The target is the protein annotated as pyruvate dehydrogenase E2 from Stigmatella aurantiaca, or possibly one domain of it. Its site is a largely hydrophobic surface of beta strands, bordered by loops that carry several charged side chains.

Target sequence: MATRAPGGFVVLALKGTNTRMNVFEVNASDLAGINQLSINAPAGSLVVINIRGASATLSNLGIAMGGGINQKGILYNFVDATTLQASSIGLWGTVLAPYARVTFNNGAWDGGIYAVSMTGTAEGHLNVLRDRAACP

The starting design, an 82-residue minibinder: VPPTADEIEELARAVAEEALRSDADEPPPDLGRRFRALSRESRILFAIALLRFLDEKGGGRGVVILPPMARRLLRSLAERSD

Modelled complex:
């Protein structure tokens, strides 16, 4: 849920309370024009964010994590995008973009990227998704 | 009866191996039937396991070019059915 402070700082806030799995639905256009994506969910849970739209741009946006969730539990699923442009962002979590050519310049990712192609200058830091196969 | 974590992992491994061996976008019928029988939660757990196996088999670099079969099955993550 997006919130707006005076002066134009925009937060899109996703809060999940399920200790196992939290699934969110957003549009790529909802990520345009925000300053922060805030993800709150319990430690050890899984967050899946289904992002729809034919193209997506992630620039000049911060990712905040709370409630115990970290990047090992976050999957960004770009459902429809055929292009994904990321720049000047520290991306925490794993990007799944099954149909996208990904360009990631200036910044870093900490997680993983699954795509049609990947180009750019961003520094990558592997941080695999948490294995939940042994969940009670 | 829901599948065990081991059964979900075994299915994901089988799909990963097939997806890397073949350029088909449809899984073999047996694997397809097992996948379609999964609940939404189990399909998401399957997806996690599938992604991990694909990265492992690709050298563990965290950037993976998705084979067609994987792209096909991973579309199910966006389904809104209960």
């Amino acid at each position: 849920m997006a919130t707006r402070a005076p002066g134009g700082f925009v937060v899109l806030a996703l809060k999940g309370t399920n200790t196992r799995m939290n699934v969110f639905e957003v549009n790529a256009s909802d990520l345009a024009g925000i300053n922060q994506l805030s993800i709150n969910a319990p430690a050890g849970s899984l967050v899946v964010i289904n992002i729809r739209g034919a193209s997506a741009t992630l620039s000049n946006l911060g990712i905040a994590m709370g409630g115990g969730i970290n990047q090992k539990g976050i999957l960004y699923n770009f459902v429809d995008a055929t292009t994904l442009q990321a720049s000047s962002i520290g991306l925490w979590g794993t990007v799944l973009a099954p149909y996208a050519r990904v360009t990631f310049n200036n910044g870093a990712w900490d997680g993983g990227i699954y795509a049609v192609s990947m180009t750019g200058t961003a520094e990558g830091h592997l941080n695999v998704l948490r294995d939940r196969a042994a969940c009670p | 009866v829901p599948p065990t974590a081991d059964e979900i992992e075994e299915l994901a491994r089988a799909v990963a191996e097939e997806a890397l061996r073949s350029d088909a976008d449809e899984p073999p019928p047996d694997l397809g039937r097992r996948f379609r029988a999964l609940s939404r939660e189990s399909r998401i757990l399957f997806a996690i396991a599938l992604l991990r196996f694909l990265d492992e088999k690709g050298g563990g670099r965290g950037v993976v070019i998705l084979p067609p079969m994987a792209r096909r099955l991973l579309r199910s993550l966006a389904e809104r059915s209960d």

Every structure and binding effect described here is predicted by computation, not measured.

At the start, binder helix 3 lies across target M21, L46, Y114 and L129. The binder's short strand and its flanking residues, G62 to L66, form backbone hydrogen bonds with target I113 and A115, while helix 4 covers target L96, P98 and Y99. Each variant applies swaps to the working design, the best binder so far, and is compared with it.

The first variant, L45->S in helix 3 with V64->A in the strand, ranks far lower. Serine gives up leucine's contact with target M21. Alanine keeps the backbone bonds to target I113 and A115 and still meets target Y114, but with a smaller side chain that is less suited to a strand. Both swaps remove hydrophobic surface, so either could be responsible.

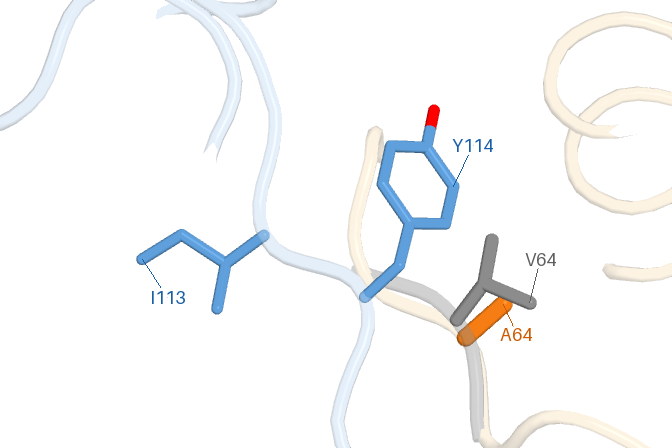
V64->A beside target I113 and Y114, with the old side chain in gray, the new one in orange and target residues in blue. The close-ups each come from a single predicted structure, whose polar contacts are dashed; only those that persist from model to model count as bonds in the text.

Pairing E41->D in helix 3 with R71->T in helix 4 is expected to hurt. Aspartate, one carbon shorter than glutamate, still touches target M21 but loses the salt bridge to target R20. Threonine preserves the contacts with target P98 and Y99. The acid's shorter reach is a plausible cause, though the swaps are not separated.

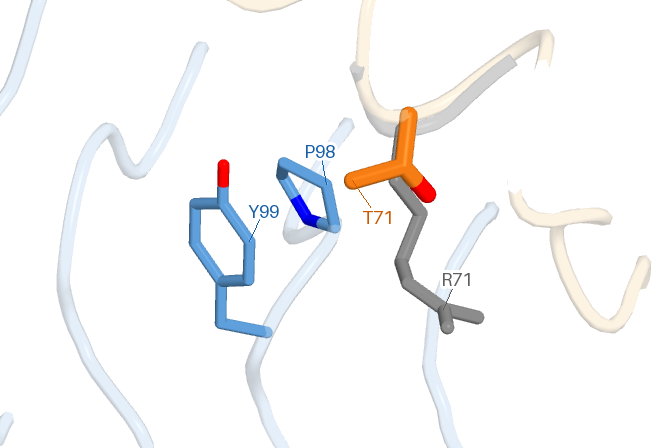
R71->T with target P98 and Y99.

With L66->M just after the strand and L77->T in helix 4, the design ranks lower. Methionine keeps its backbone bond to target A115 but shifts from target P98 toward L96. Threonine hydrogen-bonds to target N77, while the old backbone bond to target N50 disappears. A new hydrogen bond need not bring a net gain when other contacts change with it.

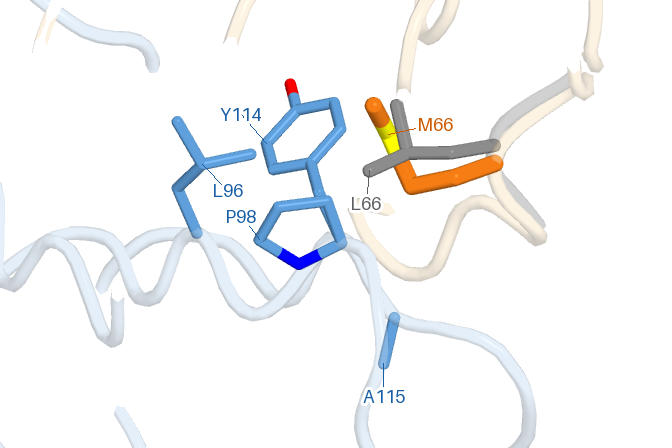
L66->M among target L96, P98, Y114 and A115.

D55->E in helix 3, together with L74->H in helix 4, is predicted to be very harmful. The longer acid leaves target Y114 for L126. Histidine puts a polar ring against target L96, P98 and Y99, where leucine offered a plain hydrocarbon to L96. Partly burying that ring may be costly, as may the loss of contact with the target's Y114.

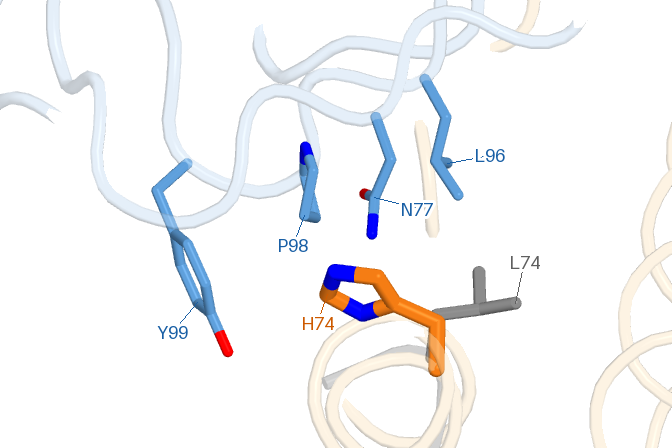
L74->H with target N77, L96, P98 and Y99.

On its own, R75->M in helix 4 ranks far lower. Arginine both rests against target Y99 and hydrogen-bonds to it, whereas methionine keeps only the nonpolar contact. Hydrogen bonds to target L129 and N50 also vanish elsewhere. This suggests that arginine's polar tip matters at this target loop, beyond the length of its side chain.

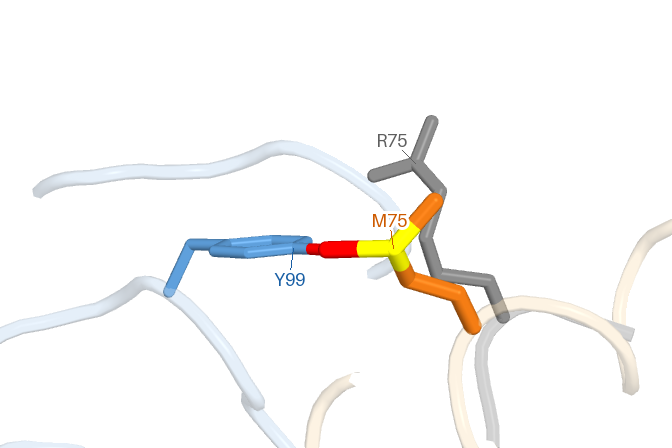
R75->M next to target Y99.

The swap L51->M in helix 3 is predicted to be helpful. Leucine engages only target Y114. Methionine keeps that contact and its backbone hydrogen bond, and also reaches target L75 and L96. Its longer, unbranched side chain probably threads into hydrophobic space that leucine cannot fill. This variant becomes the working design.

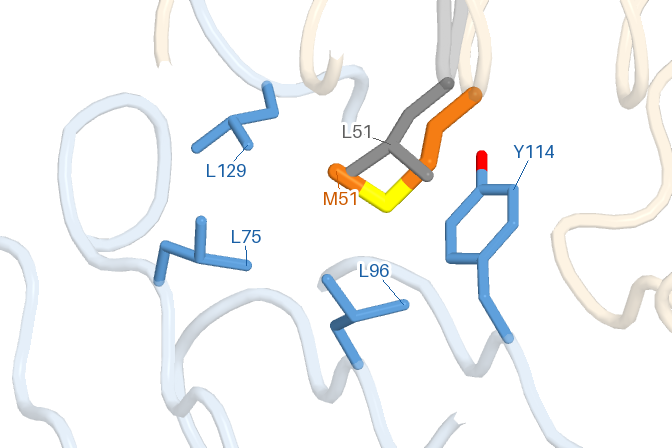
L51->M among target L75, L96, Y114 and L129.

Combining M51->L with G60->R, in the loop before the strand, ranks lower. Leucine withdraws from target L75 and L96, and the arginine finds no lasting partner. Undoing the previous gain could explain the result without any contribution from position 60.

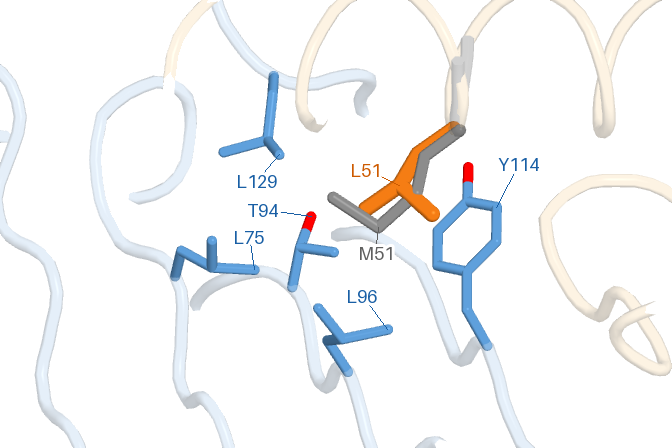
M51->L with target L75, T94, L96, Y114 and L129.

In helix 1, D6->A and E9->Q are predicted to be harmless, leaving the rank about the same. Both acids lose their salt bridges to target R132, and glutamine only grazes target D131. Such charge pairs may be worth little because water competes for them at the rim of an interface. The swaps are not carried forward.

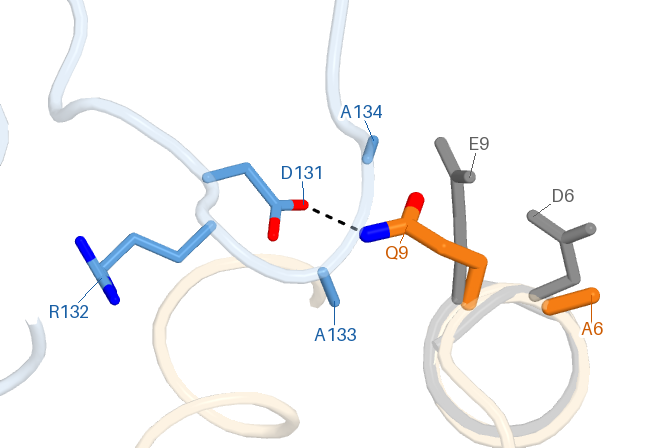
D6->A and E9->Q near target D131, R132, A133 and A134.

M51->L in helix 3 with R71->L in helix 4 is expected to hurt badly. Position 51 again loses target L75 and L96, and now its backbone bond to target Y114 too. The new L71 settles against target P98 and V116, but binder L66 and I65 lose those respective partners. It may be displacing its neighbors more than adding to them.

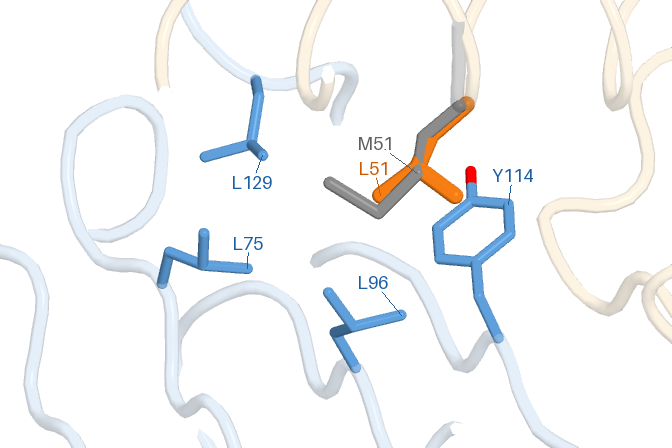
M51->L beside target L75, L96, Y114 and L129.

I48->W in helix 3 ranks lower. Tryptophan retains target L46 and L129, gives up target D131 and extends to target G73 and L75. Elsewhere, binder R52 leaves target V128, and binder R75 loses the hydrogen bond it makes in the working design to the backbone of target P98. The bulky ring may alter how the binder sits.

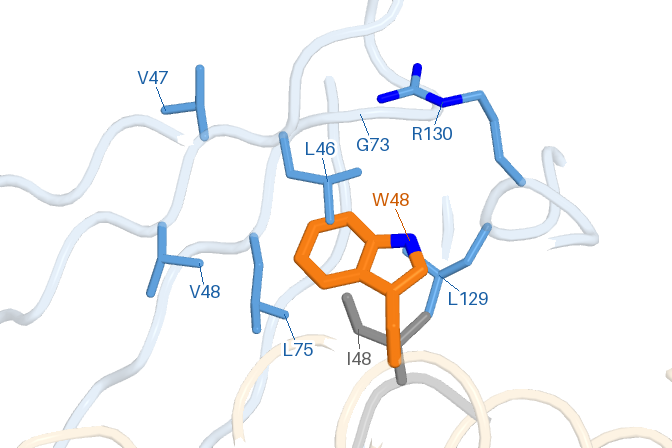
I48->W with target L46, G73, L75 and L129 among the surrounding residues.

Together, L31->D in helix 2 and G62->D just before the strand are predicted to be harmful. Position 31 has no stable contact with the target in either form. D62 keeps the backbone bond to target I113 but brings a charge against target W109, G124 and L126. That nonpolar setting may disfavor an acid, or losing L31 may weaken the binder's own fold.

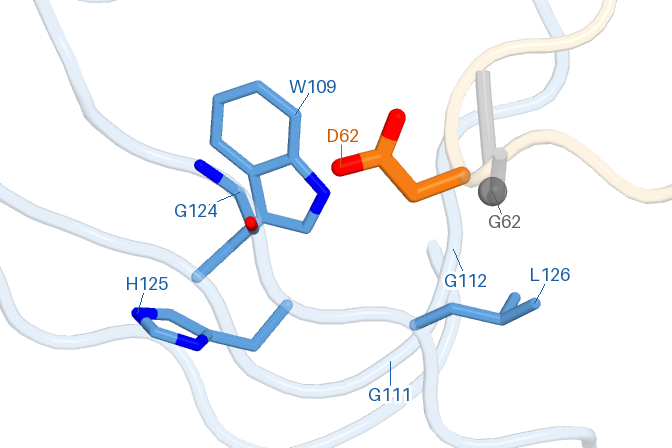
G62->D near target W109, G124 and L126.

The variant carrying I48->L ranks lower. Leucine meets the same target residues as isoleucine, L46, L129 and D131, so its own contacts do not explain the drop. Nearby, however, binder M51 loses target L75. Taken with the tryptophan result, this suggests that shape matters here as well as hydrophobicity.

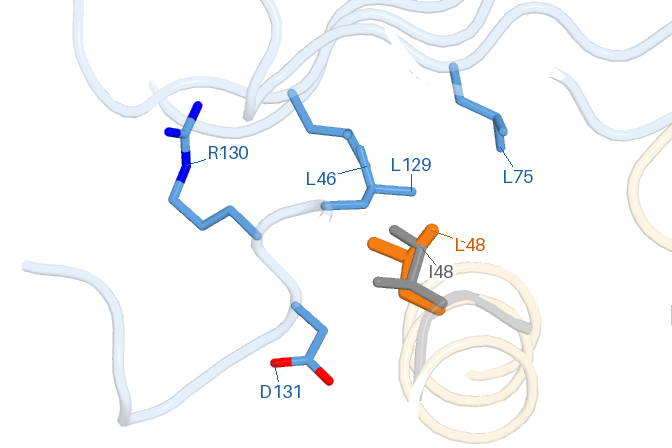
I48->L with target L46, L75, L129 and D131.

I44->W, a turn earlier in helix 3, ranks about the same. Tryptophan keeps target M21 and V48 and adds target L75, while binder R40 loses its salt bridge to target E25 and binder R75 its bond to target P98. There seems to be room for a large ring, with gains and losses perhaps canceling. The working design keeps isoleucine.

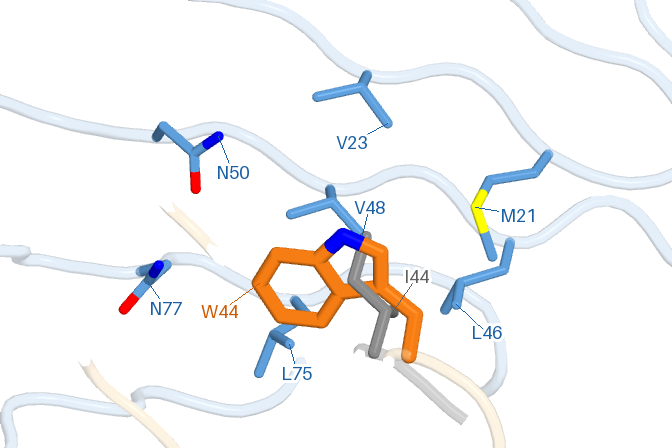
I44->W among target M21, V23, V48 and L75.

In the strand, V64->F is predicted to be very harmful. The backbone bonds to target I113 and A115 persist, as does the contact with target Y114, so the contacts offer little explanation. Since the variant containing alanine also fared poorly, a compact, beta-branched side chain may best support this strand.

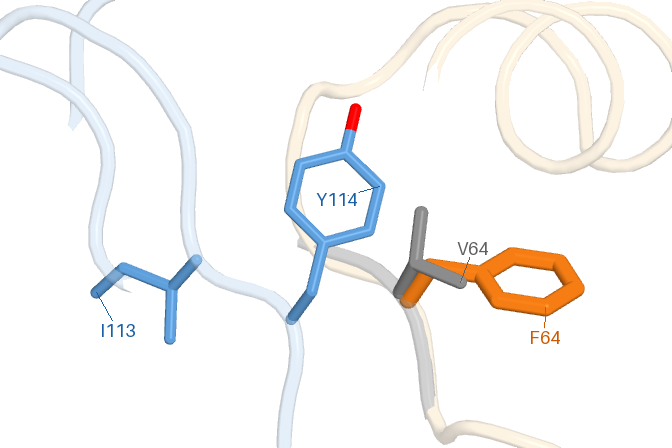
V64->F beside target I113 and Y114.

I44->V in helix 3 plus R75->M in helix 4 is expected to hurt. The smaller valine touches target M21 but no longer V48. Methionine stays on target Y99 and loses both the contact and the hydrogen bond with target P98. R75->M was unfavorable alone in the starting design, making it a likely contributor, but valine's share is unknown.

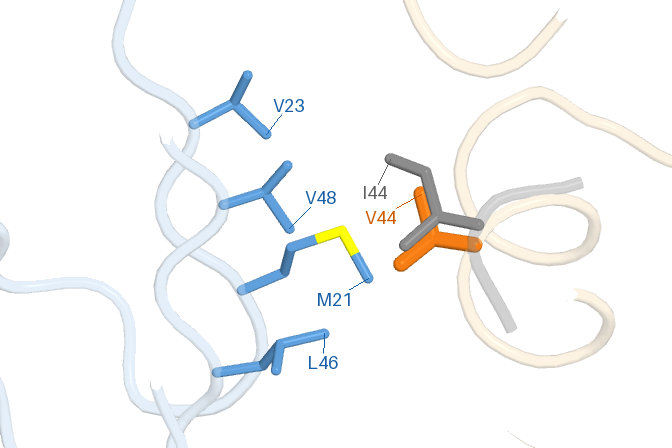
I44->V with target M21, V23, L46 and V48.

With I44->L and L74->H, in the same two helices, the design ranks far lower. Leucine retains target M21 and V48, and histidine retains target L96, but neighboring binder R75 comes away from target P98. Both variants containing H74 fall sharply, which hints that this spot prefers a nonpolar residue, although neither isolates the swap.

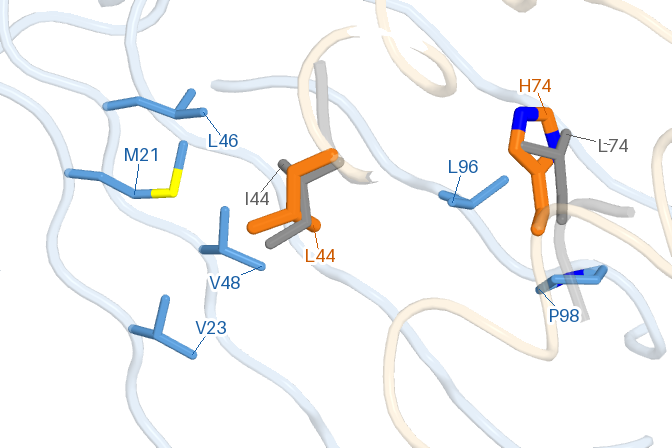
I44->L and L74->H with target M21, V48, L96 and P98.

Pairing I44->V with R75->N is predicted to be harmful. Valine again loses target V48. Asparagine touches target P98 and Y99 but makes no hydrogen bond to the backbone there. Polarity may be insufficient at position 75 without arginine's reach, though valine could also contribute.

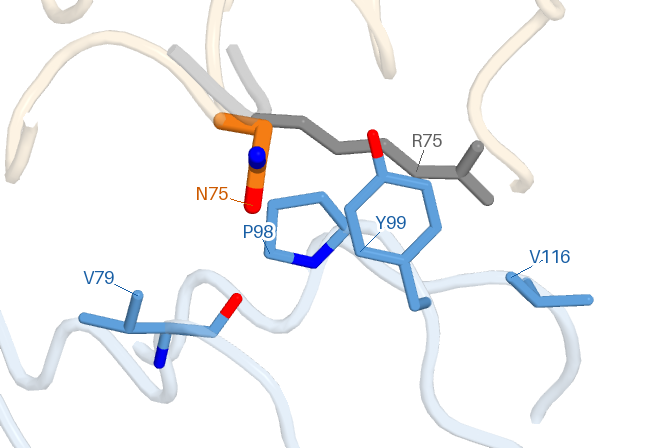
R75->N near target V79, P98, Y99 and V116.

R40->S and D55->N, both in helix 3, are expected to help. Serine gives up the salt bridge to target E25 and has no regular partner, while asparagine lies against target Y114 as aspartate did. These contacts do not explain the gain. A neutral amide may be easier to bury beside an aromatic ring than an acid, but neither swap can take the credit alone. Both enter the working design.

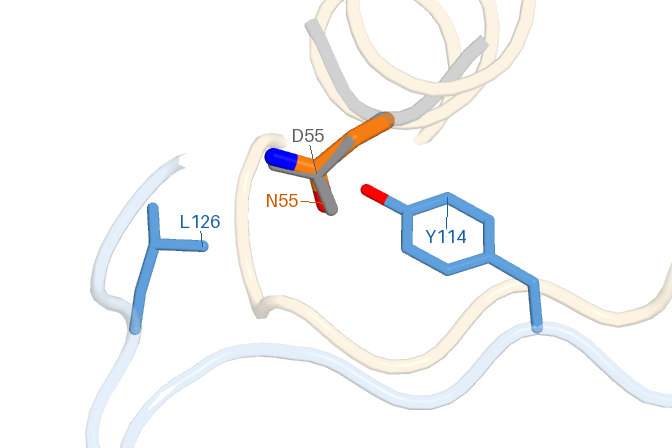
D55->N beside target Y114 and L126.

That variant is the best overall. It differs from the start by R40->S, L51->M and D55->N, ranks higher than it, and has a confidently predicted interface.

Final sequence: VPPTADEIEELARAVAEEALRSDADEPPPDLGRRFRALSSESRILFAIALMRFLNEKGGGRGVVILPPMARRLLRSLAERSD

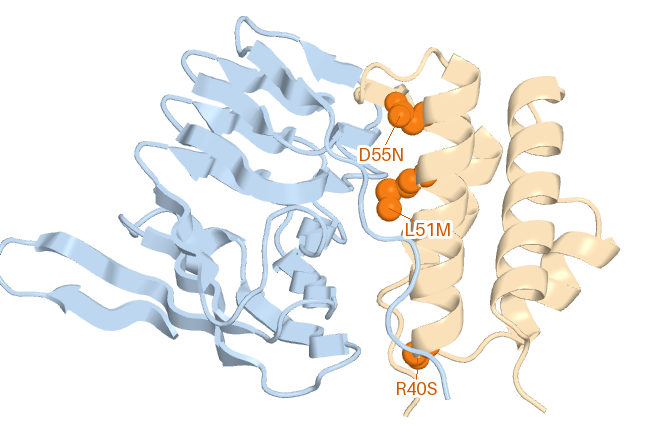
The whole final complex, with the target in pale blue, the binder in pale orange and side chains that differ from the start as orange spheres.

The predictions favor a binder that pairs a short strand with target I113 and A115 and surrounds target Y114 with well-fitted side chains. Valine suits binder position 64, and flexible methionine at 51 extends the hydrophobic contact to target L75 and L96. Isoleucine is preferred at 48, against target L46 and L129, whereas 44 tolerates a larger hydrophobe over target M21 and V48. In helix 4, the favored choices are nonpolar leucine at 74 and long, hydrogen-bonding arginine at 75, beside target P98 and Y99.

Salt bridges appear less uniformly valuable. Those from binder D6, E9 and R40 seem dispensable, and neutral S40 and N55 are favored as a pair, while E41 is best retained opposite target R20. The predictions argue against bulky aromatics at binder positions 48 and 64, leucine at 48 or 51, and replacing arginine at 75. On the weaker evidence of paired swaps, they also discourage histidine at 74, acids at 31 and 62, and trimming the hydrophobic side chains at 45 and 64.